# Side-chain replacements in a nanobody against a GIY-YIG nuclease family protein

The surface covered by the binder consists mostly of loops, together with a short stretch of strand and a small part of a helix. It belongs to a GIY-YIG nuclease family protein from Mycobacteriales, and the sequence used may be a single domain of that protein. The binder is a 115-residue nanobody (VHH). All structures and binding outcomes described here are computed, and none is measured.

Target sequence: MSHTIIKPTRDEDFYVVYSSVVDAPIRCGSRAELESTYEHAAADRFARADETGTSSKLGWFGWDEQSITVREGFRPDAYPANAWAAVVARTDLRKLCESVDSSGYWNPPEGIVTWEFFDEEDDRG

Starting binder: QVQLQESGGGLVQAGGSLRLSCAVSGIIVSFAIMYWYRQAPGKQRELVAIITRFGDTYYADSAKGRFTISRDNTKNTVYLQMDNLKPEDTAVYYCNALHALREYWGQGTQVTVSS

A model of the two together, with the target as the first chain:
């Protein structure tokens, strides 16, 4: 299973751990917070994230990636009909993470989520 | 306070089966990403299985076809059904939860598979 550390903004001490299994943030915080609480918080991963925006050695989620797919984590009734995922600006990932409620759902400020929809002709069920 | 309590481990002969349980309190399991990990003596902890909030399941290669993760939302419990057990499956098995951007671990349950 692959976790990627994303640095949303060059000049902030804030990082997001993103899971490709759920296509969503699963952890976030300052470097110090993640080093104390996240098992895979190795120094070389933070160094890569600082330099390139991502801990990925293949460059996935680097500085040139302006939008991040977020599939899991909204309340079931928050998804519009036929939506498969949200897209959030990279620089809004902190706002998304800080919006999480005690039940674990995203409650982001209005305007930071753009929904992506299935085409009905492509949706076979 | 969040608690994860594994049970169901024990000694079993090769080819046998066990069902592990992870009883959860303090969070609702369907609002969490739930994991099983295992750690054999002298080895690094390794992923075994995942069940997502949507209910999708994923398995490590060593577990595919033999192990099944599931959950019962009415009991707030996650299971690992382990079939066709092999001596190399001997390990402490841990339940792990990611909920509201936080991580929680159980204490582990020992599984020992004899030849």
């Amino acid at each position: 299973m692959s976790h990627t550390i994303i640095k949303p903004t060059r000049d902030e001490d804030f990082y997001v751990v993103y899971s490709s299994v759920v296509d969503a943030p699963i952890r976030c915080g300052s470097r110090a917070e993640l080093e104390s609480t996240y098992e895979h918080a190795a120094a070389d991963r933070f160094a890569r994230a600082d330099e390139t925006g991502t801990s990925s050695k293949l460059g996935w989620f680097g500085w040139d990636e302006q939008s991040i797919t977020v599939r899991e984590g909204f309340r079931p009734d928050a998804y519009p009909a036929n939506a498969w995922a949200a897209v959030v600006a990279r620089t809004d990932l902190r706002k998304l993470c800080e919006s999480v409620d005690s039940s674990g759902y995203w409650n982001p400020p209005e305007g930071i989520v753009t929904w992506e929809f299935f085409d009905e002709e492509d949706d076979r069920g | 306070q969040v608690q994860l309590q594994e049970s169901g481990g024990g000694l079993v002969q090769a080819g046998g089966s066990l069902r592990l349980s992870c009883a959860v309190s303090g969070i609702i399991v369907s609002f969490a990403i739930m994991y099983w990990y295992r750690q054999a003596p002298g080895k690094q902890r390794e992923l075994v299985a995942i069940i997502t909030r949507f209910g999708d399941t994923y398995y490590a290669d060593s577990a595919k076809g033999r192990f099944t993760i599931s959950r019962d939302n009415t009991k707030n419990t996650v299971y690992l059904q382990m079939d066709n057990l092999k001596p190399e499956d001997t390990a402490v098995y841990y339940c792990n939860a990611l909920h509201a951007l936080r991580e929680y671990w159980g204490q582990g349950t020992q599984v020992t598979v004899s030849s």

Numbering runs sequentially along each chain and follows no antibody scheme. Each candidate is made from the best design so far and compared with it, and its replacements are carried forward only where stated.

(1) Where L98N is made in CDR3, the binder's predicted affinity climbs. Leucine only rests against target Ile26, whereas asparagine keeps that contact and adds a hydrogen bond to the Ile26 backbone. Ile26 lies in a strand, and a short amide probably suits its available backbone groups. The replacement is carried forward.

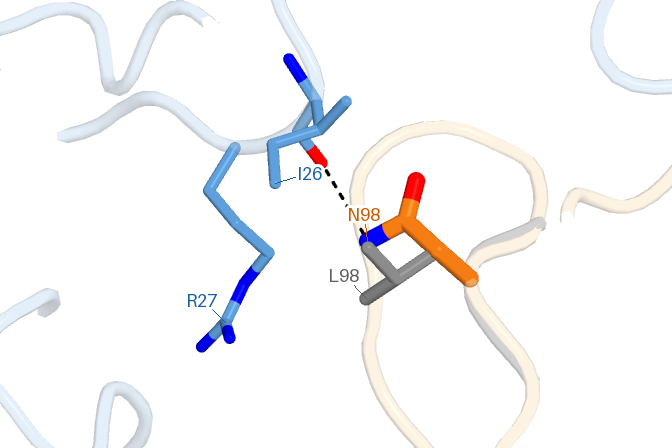
L98N beside target Ile26 and Arg27, with the old side chain in gray, the new one in orange and target residues in blue. In every panel, a dashed line is a polar contact in that particular model; the text goes by what most predictions agree on, which may be fewer bonds.

(2) The predicted effect of D56R, in CDR2, is a large reduction in binding. Aspartate only grazes target Arg71, but arginine brings a second positive charge close to it, and repulsion is the likely cost. Nearby, binder Phe54 loses its backbone hydrogen bond to target Glu72.

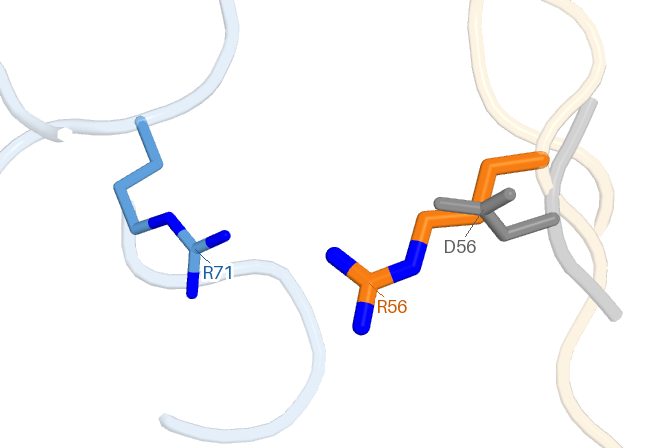
D56R shown with target Arg71.

(3) The paired change of F31H in CDR1 and R53S in CDR2 is predicted to be about neutral for binding. Like phenylalanine, histidine lies against target Ser103 and Tyr105, and it adds hydrogen bonds to Tyr105 and the Ser103 backbone. Serine exchanges the arginine's salt bridge with target Glu72 for a hydrogen bond. A gain may offset a loss, but the two effects cannot be separated, and the pair is not retained.

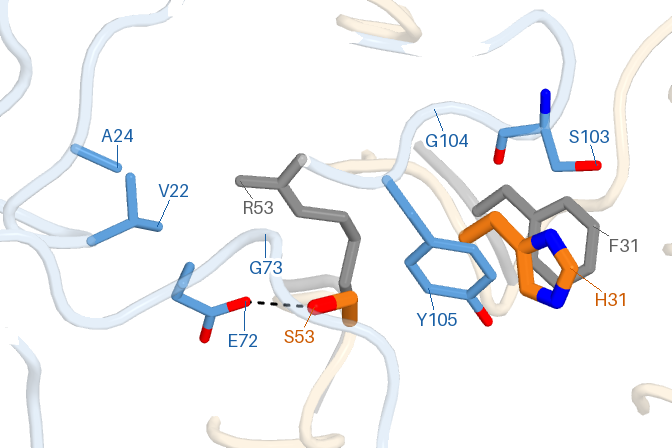
F31H and R53S with target residues including Glu72, Ser103 and Tyr105.

(4) When N98L and L101F are introduced together into CDR3, modelled binding is greatly weakened. Binder Leu101 sits in a largely hydrophobic pocket formed by target Pro25, Ile26, Arg27, Cys97, Val100 and Trp106. Phenylalanine loses Pro25 and reaches Cys28, suggesting that the ring seats differently. N98L also undoes the favorable replacement of candidate 1 and its hydrogen bond, so the loss cannot be assigned to the ring alone.

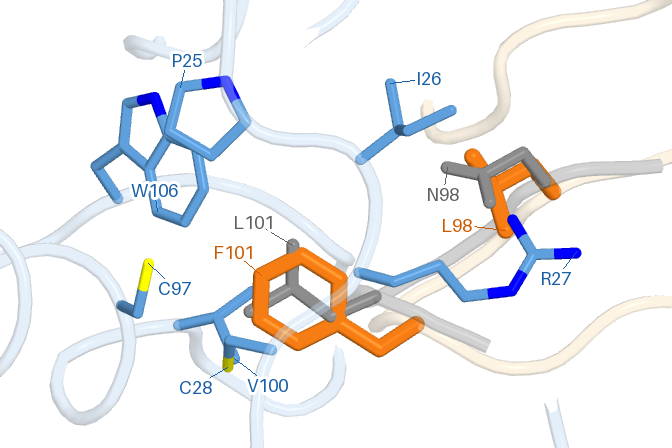
L101F and N98L with target Pro25 through Cys28, Cys97, Val100 and Trp106.

(5) F31Y in CDR1 and L101D in CDR3 are evaluated together, and the prediction is strongly unfavorable. The complex cannot be modelled with confidence, so the new contacts are unknown. Placing a carboxylate in the hydrophobic pocket is a plausible cause, although the tyrosine, which replaces a ring facing target Ser103 and Tyr105, may contribute.

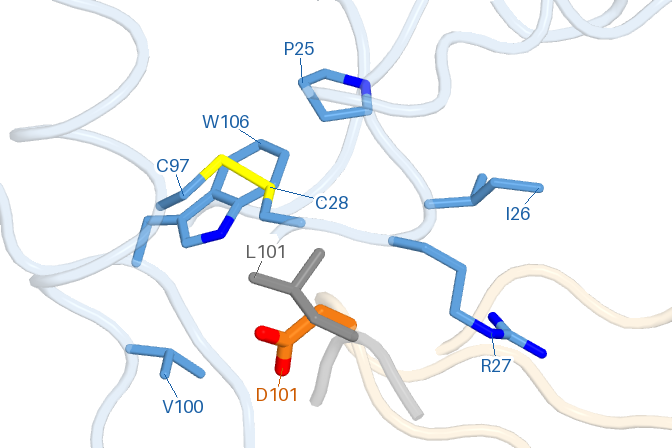
L101D with target residues including Ile26, Cys97, Val100 and Trp106.

(6) Where R53Q is made in CDR2, predicted affinity slips. Glutamine keeps the backbone hydrogen bond to target Glu72 and adds a bond to the backbone of target Gly73, but the salt bridge and side-chain packing with Glu72 disappear. Binder Phe54 loses its own bond to Glu72, and binder Asp56 now lies near that like charge. The loop as a whole may be less well seated.

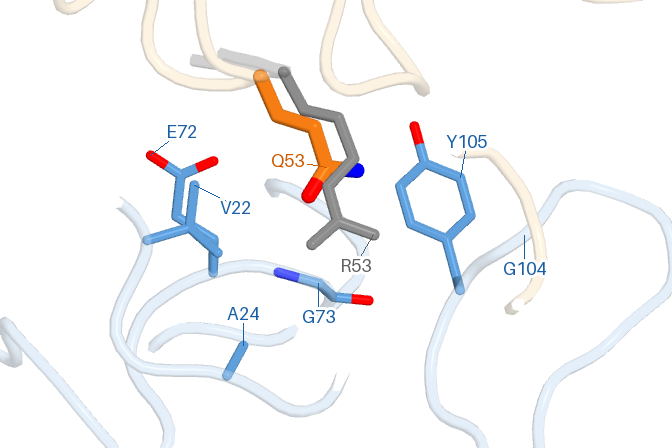
R53Q with target residues including Glu72 and Gly73.

(7) The effect of N98M on computed binding, judged against the best design so far, is a reduction. Methionine extends from CDR3 across target Ile26 to Arg27 but gives up the hydrogen bond to the Ile26 backbone. Extra nonpolar contact apparently does not compensate for the amide.

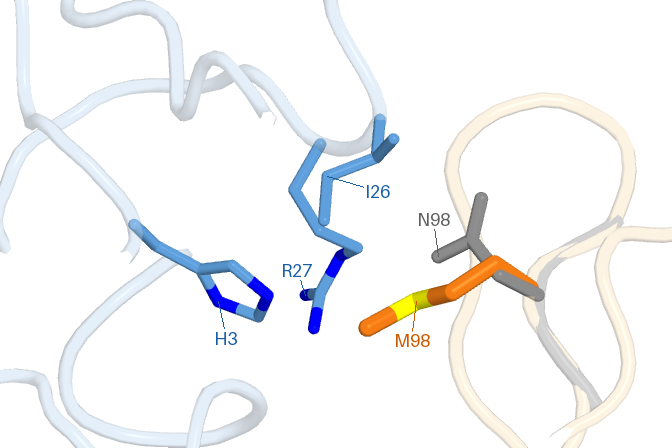
N98M with target His3, Ile26 and Arg27.

(8) The L101W change in CDR3 is predicted to hurt binding severely. Tryptophan touches all the pocket residues that leucine does, adds target Cys28 and forms a hydrogen bond to the backbone of target Cys97. These contacts do not explain the result. One possibility is that the indole is too large to fit without strain.

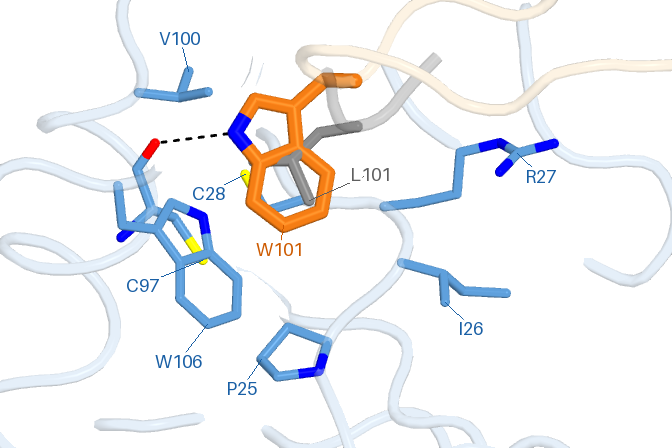
L101W with target residues including Cys28, Cys97 and Trp106.

(9) When F54E is introduced into CDR2, predicted binding is much weaker. Phenylalanine lies against target Glu72 and Tyr79 and makes a backbone hydrogen bond to Glu72, whereas glutamate holds no stable contact. Binder Thr52 also loses its bond to Glu72, and binder Phe31 its contact with target Tyr105. An acid is probably repelled by Glu72 and offers little nonpolar surface to Tyr79.

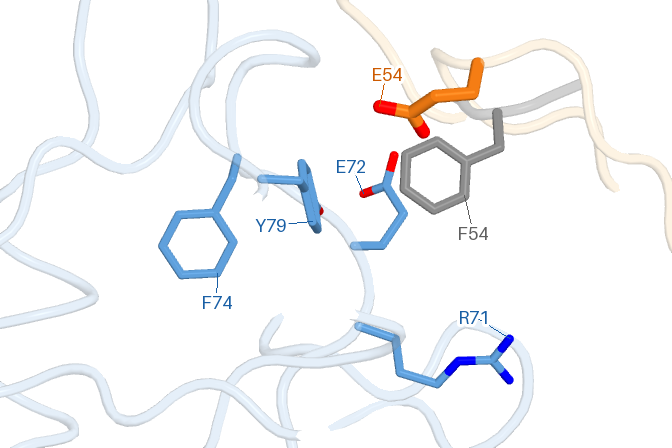
F54E with target Arg71, Glu72, Phe74 and Tyr79.

(10) R53G is evaluated in CDR2, and the computed result is strongly unfavorable. Of the arginine's interactions with target Glu72, only the backbone hydrogen bond survives, and binder Asp56 again lies near the Glu72 charge. Glycine also gives the backbone more freedom, which may explain why the predicted loss exceeds that for glutamine.

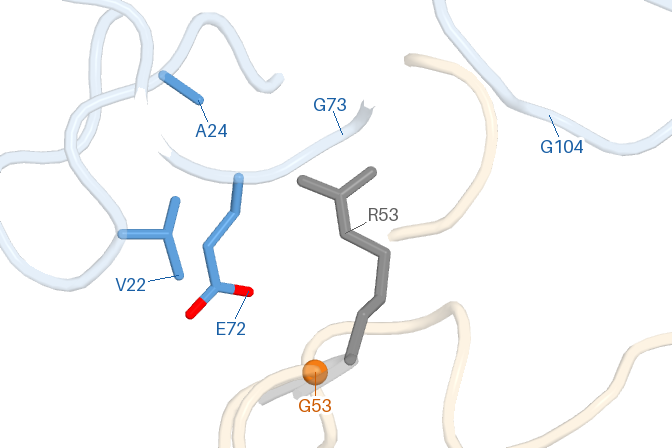
R53G with target residues including Glu72 and Gly73.

(11) Where L101V is made in CDR3, predicted affinity falls sharply. Valine touches target Ile26, Arg27 and Cys28 along the strand but no longer reaches Pro25, Cys97, Val100 or Trp106. The shorter side chain seems to leave much of the pocket unfilled, so hydrophobicity alone appears insufficient.

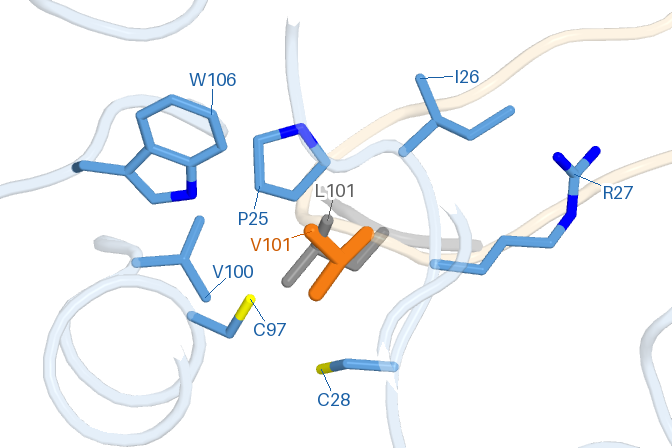
L101V with target Pro25 through Cys28, Cys97, Val100 and Trp106.

(12) The combined effect of F31H in CDR1 and F54L in CDR2 is a predicted improvement. Histidine stays against target Tyr105 and gains a hydrogen bond to the backbone of target Ser103. Leucine gives up the phenylalanine's contacts with target Glu72 and settles against Pro76 and Tyr79, both reasonable partners for an aliphatic side chain. Neither replacement can be credited individually, and both are carried forward.

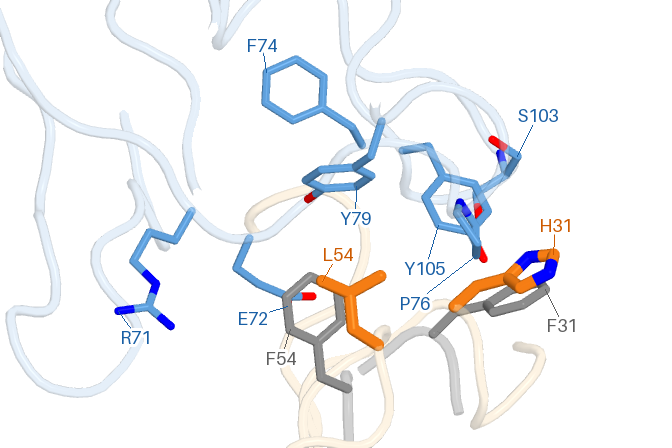
F31H and F54L with target residues including Pro76, Tyr79, Ser103 and Tyr105.

(13) The N98F change in CDR3 is predicted to hurt binding greatly. The ring spreads over target His3, Ile26 and Arg27 but cannot make the hydrogen bond to the Ile26 backbone. As with leucine and methionine, a nonpolar group seems a poor substitute for the amide, and its bulk may add to the cost.

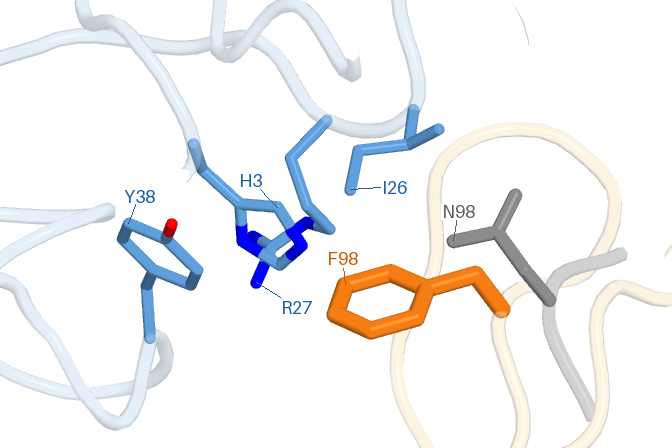
N98F with target His3, Ile26, Arg27 and Tyr38.

(14) When R53P is introduced into CDR2, modelled binding is improved. In the best design so far, arginine makes a salt bridge and a backbone hydrogen bond with target Glu72, bonds to the Gly104 backbone and touches Gly73 and Tyr105. Proline merely brushes Glu72, so its own contacts do not explain the gain. Elsewhere, binder His31 gains a hydrogen bond to target Tyr105, and binder Leu54 shifts from target Pro76 toward Arg71. Proline may hold the loop in a suitable shape, which would fit the poor prediction for flexible glycine, although glycine was tried before His31 and Leu54 were in place. The replacement is carried forward.

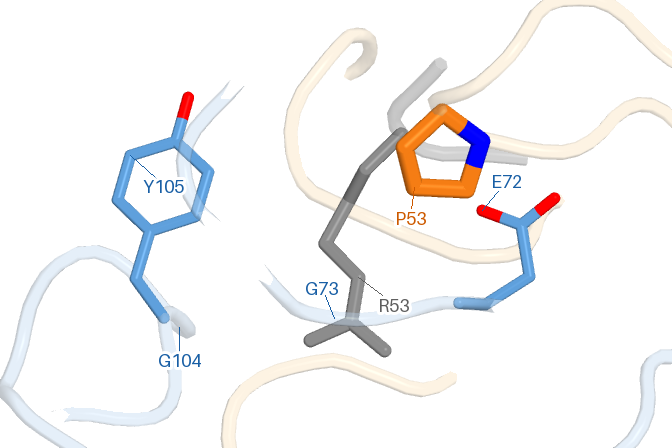
R53P with target Glu72, Gly73, Gly104 and Tyr105.

(15) H31Y is evaluated in CDR1, and the prediction is unfavorable. Tyrosine rests against target Ser103 and Tyr105 but reproduces neither of the histidine's hydrogen bonds to them. Its hydroxyl, at the tip of a longer side chain, is presumably out of position to replace the imidazole nitrogens.

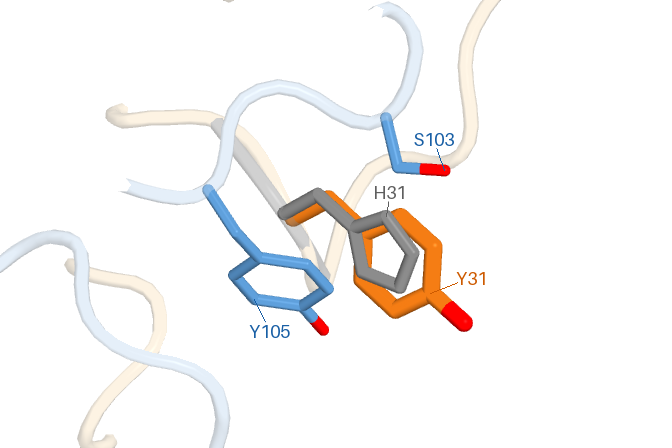
H31Y with target Ser103 and Tyr105.

(16) Where H31L is made in CDR1, predicted affinity declines. Leucine also contacts target Ser103 and Tyr105 without hydrogen bonding, and binder His99 loses contact with target Gly104. Together with the tyrosine result, this suggests that histidine's polar bonds contribute something that packing cannot.

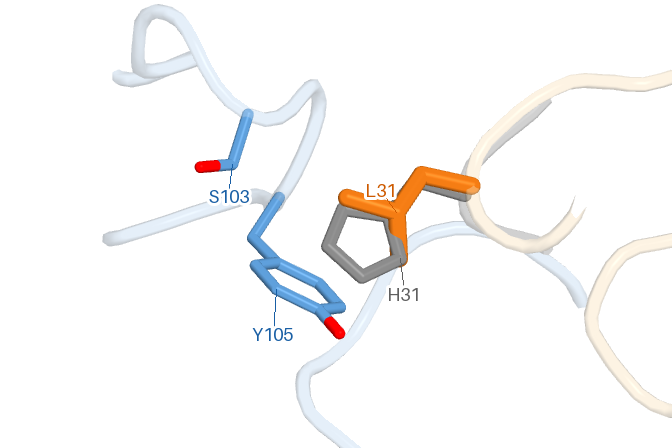
H31L with target Ser103 and Tyr105.

(17) The predicted effect of E103A, in CDR3, is about neutral. Alanine is scarcely in contact with target Arg27, so the glutamate's salt bridge is lost, as is the one between binder framework Arg45 and target Glu39. These ion pairs seem to contribute little, perhaps because water competes for the charges. The glutamate is retained.

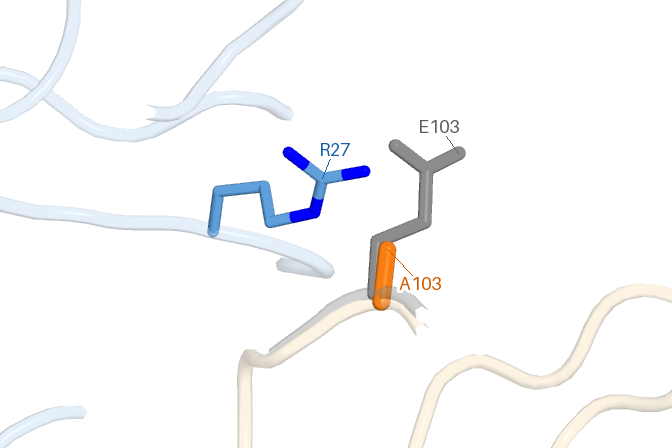
E103A with target Arg27.

(18) The A100Y change in CDR3 is predicted to hurt binding substantially. Alanine makes only glancing contact with target Val100, Asp101 and Gly104. Tyrosine presses against Gly104, while binder His99 loses contact with that residue and binder His31 loses its bond to the backbone of target Ser103. The ring probably crowds this target loop and disturbs the neighboring contacts.

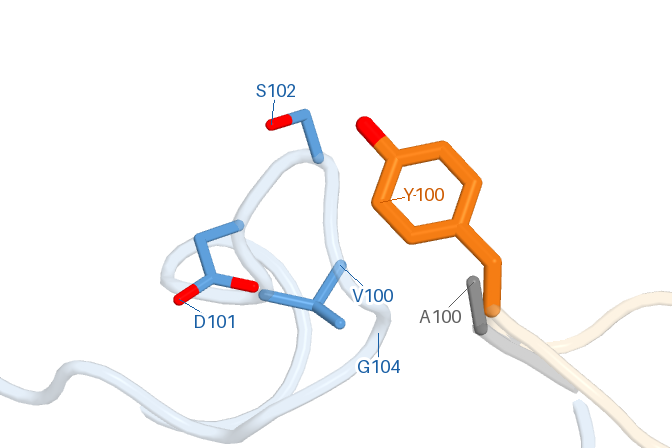
Binder replacement A100Y with target Val100, Asp101, Ser102 and Gly104.

(19) When L54W is introduced into CDR2, predicted binding is greatly weakened. Tryptophan touches target Arg71, Glu72 and Tyr79, as leucine does, but the backbone hydrogen bond to Glu72 is lost. So is the salt bridge that binder Asp56 by now forms with Arg71. The indole may be too bulky for the loop to keep its position.

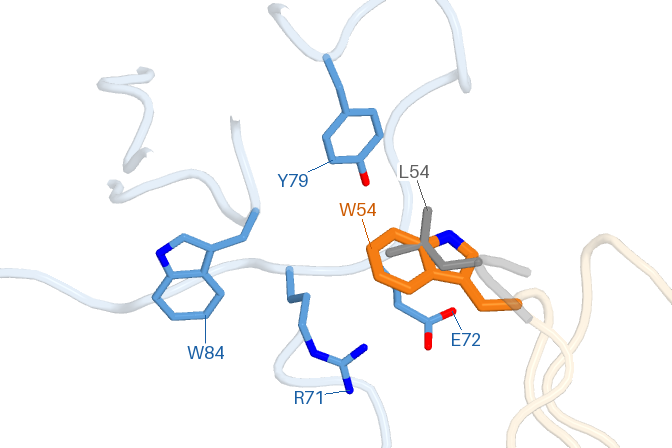
L54W with target Arg71, Glu72, Tyr79 and Trp84.

The best design overall is candidate 14, which carries F31H, R53P, F54L and L98N. It is predicted to bind far better than the starting nanobody, and its interface is modelled with confidence.

Final binder: QVQLQESGGGLVQAGGSLRLSCAVSGIIVSHAIMYWYRQAPGKQRELVAIITPLGDTYYADSAKGRFTISRDNTKNTVYLQMDNLKPEDTAVYYCNANHALREYWGQGTQVTVSS

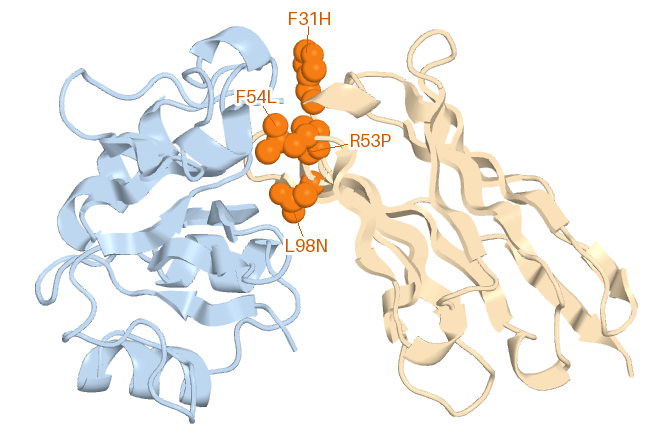
The final complex, with the target in pale blue, the binder in pale orange and the side chains that differ from the start as orange spheres.

In CDR3, the predictions favor leucine at binder position 101, filling the target pocket between the Pro25–Arg27 strand and Cys97, Val100 and Trp106. Valine and tryptophan both fare much worse, as do the paired replacements containing phenylalanine or aspartate. At position 98 they favor asparagine over nonpolar residues, probably for its ability to bond to the target Ile26 backbone, although the final model shows only packing there. At position 100, small alanine is preferred to tyrosine. The salt bridge from binder Glu103 appears dispensable.

At the target's Ser103–Tyr105 loop, the predictions favor a hydrogen-bonding histidine at binder position 31 over tyrosine or leucine, with binder His99 also bonding to the Ser103 backbone. Facing target Arg71, Glu72 and Tyr79, they favor proline at binder position 53, a medium-sized hydrophobic residue at 54 and aspartate at 56. Binder Ile33, Ile50, Thr52 and Tyr58 cover target Val21 and Val22 but remain untested. The features to avoid, according to these predictions, are like charges next to target Arg71 or Glu72, glycine at binder position 53, and large rings at 54, 98, 100 or 101, even where they add contacts.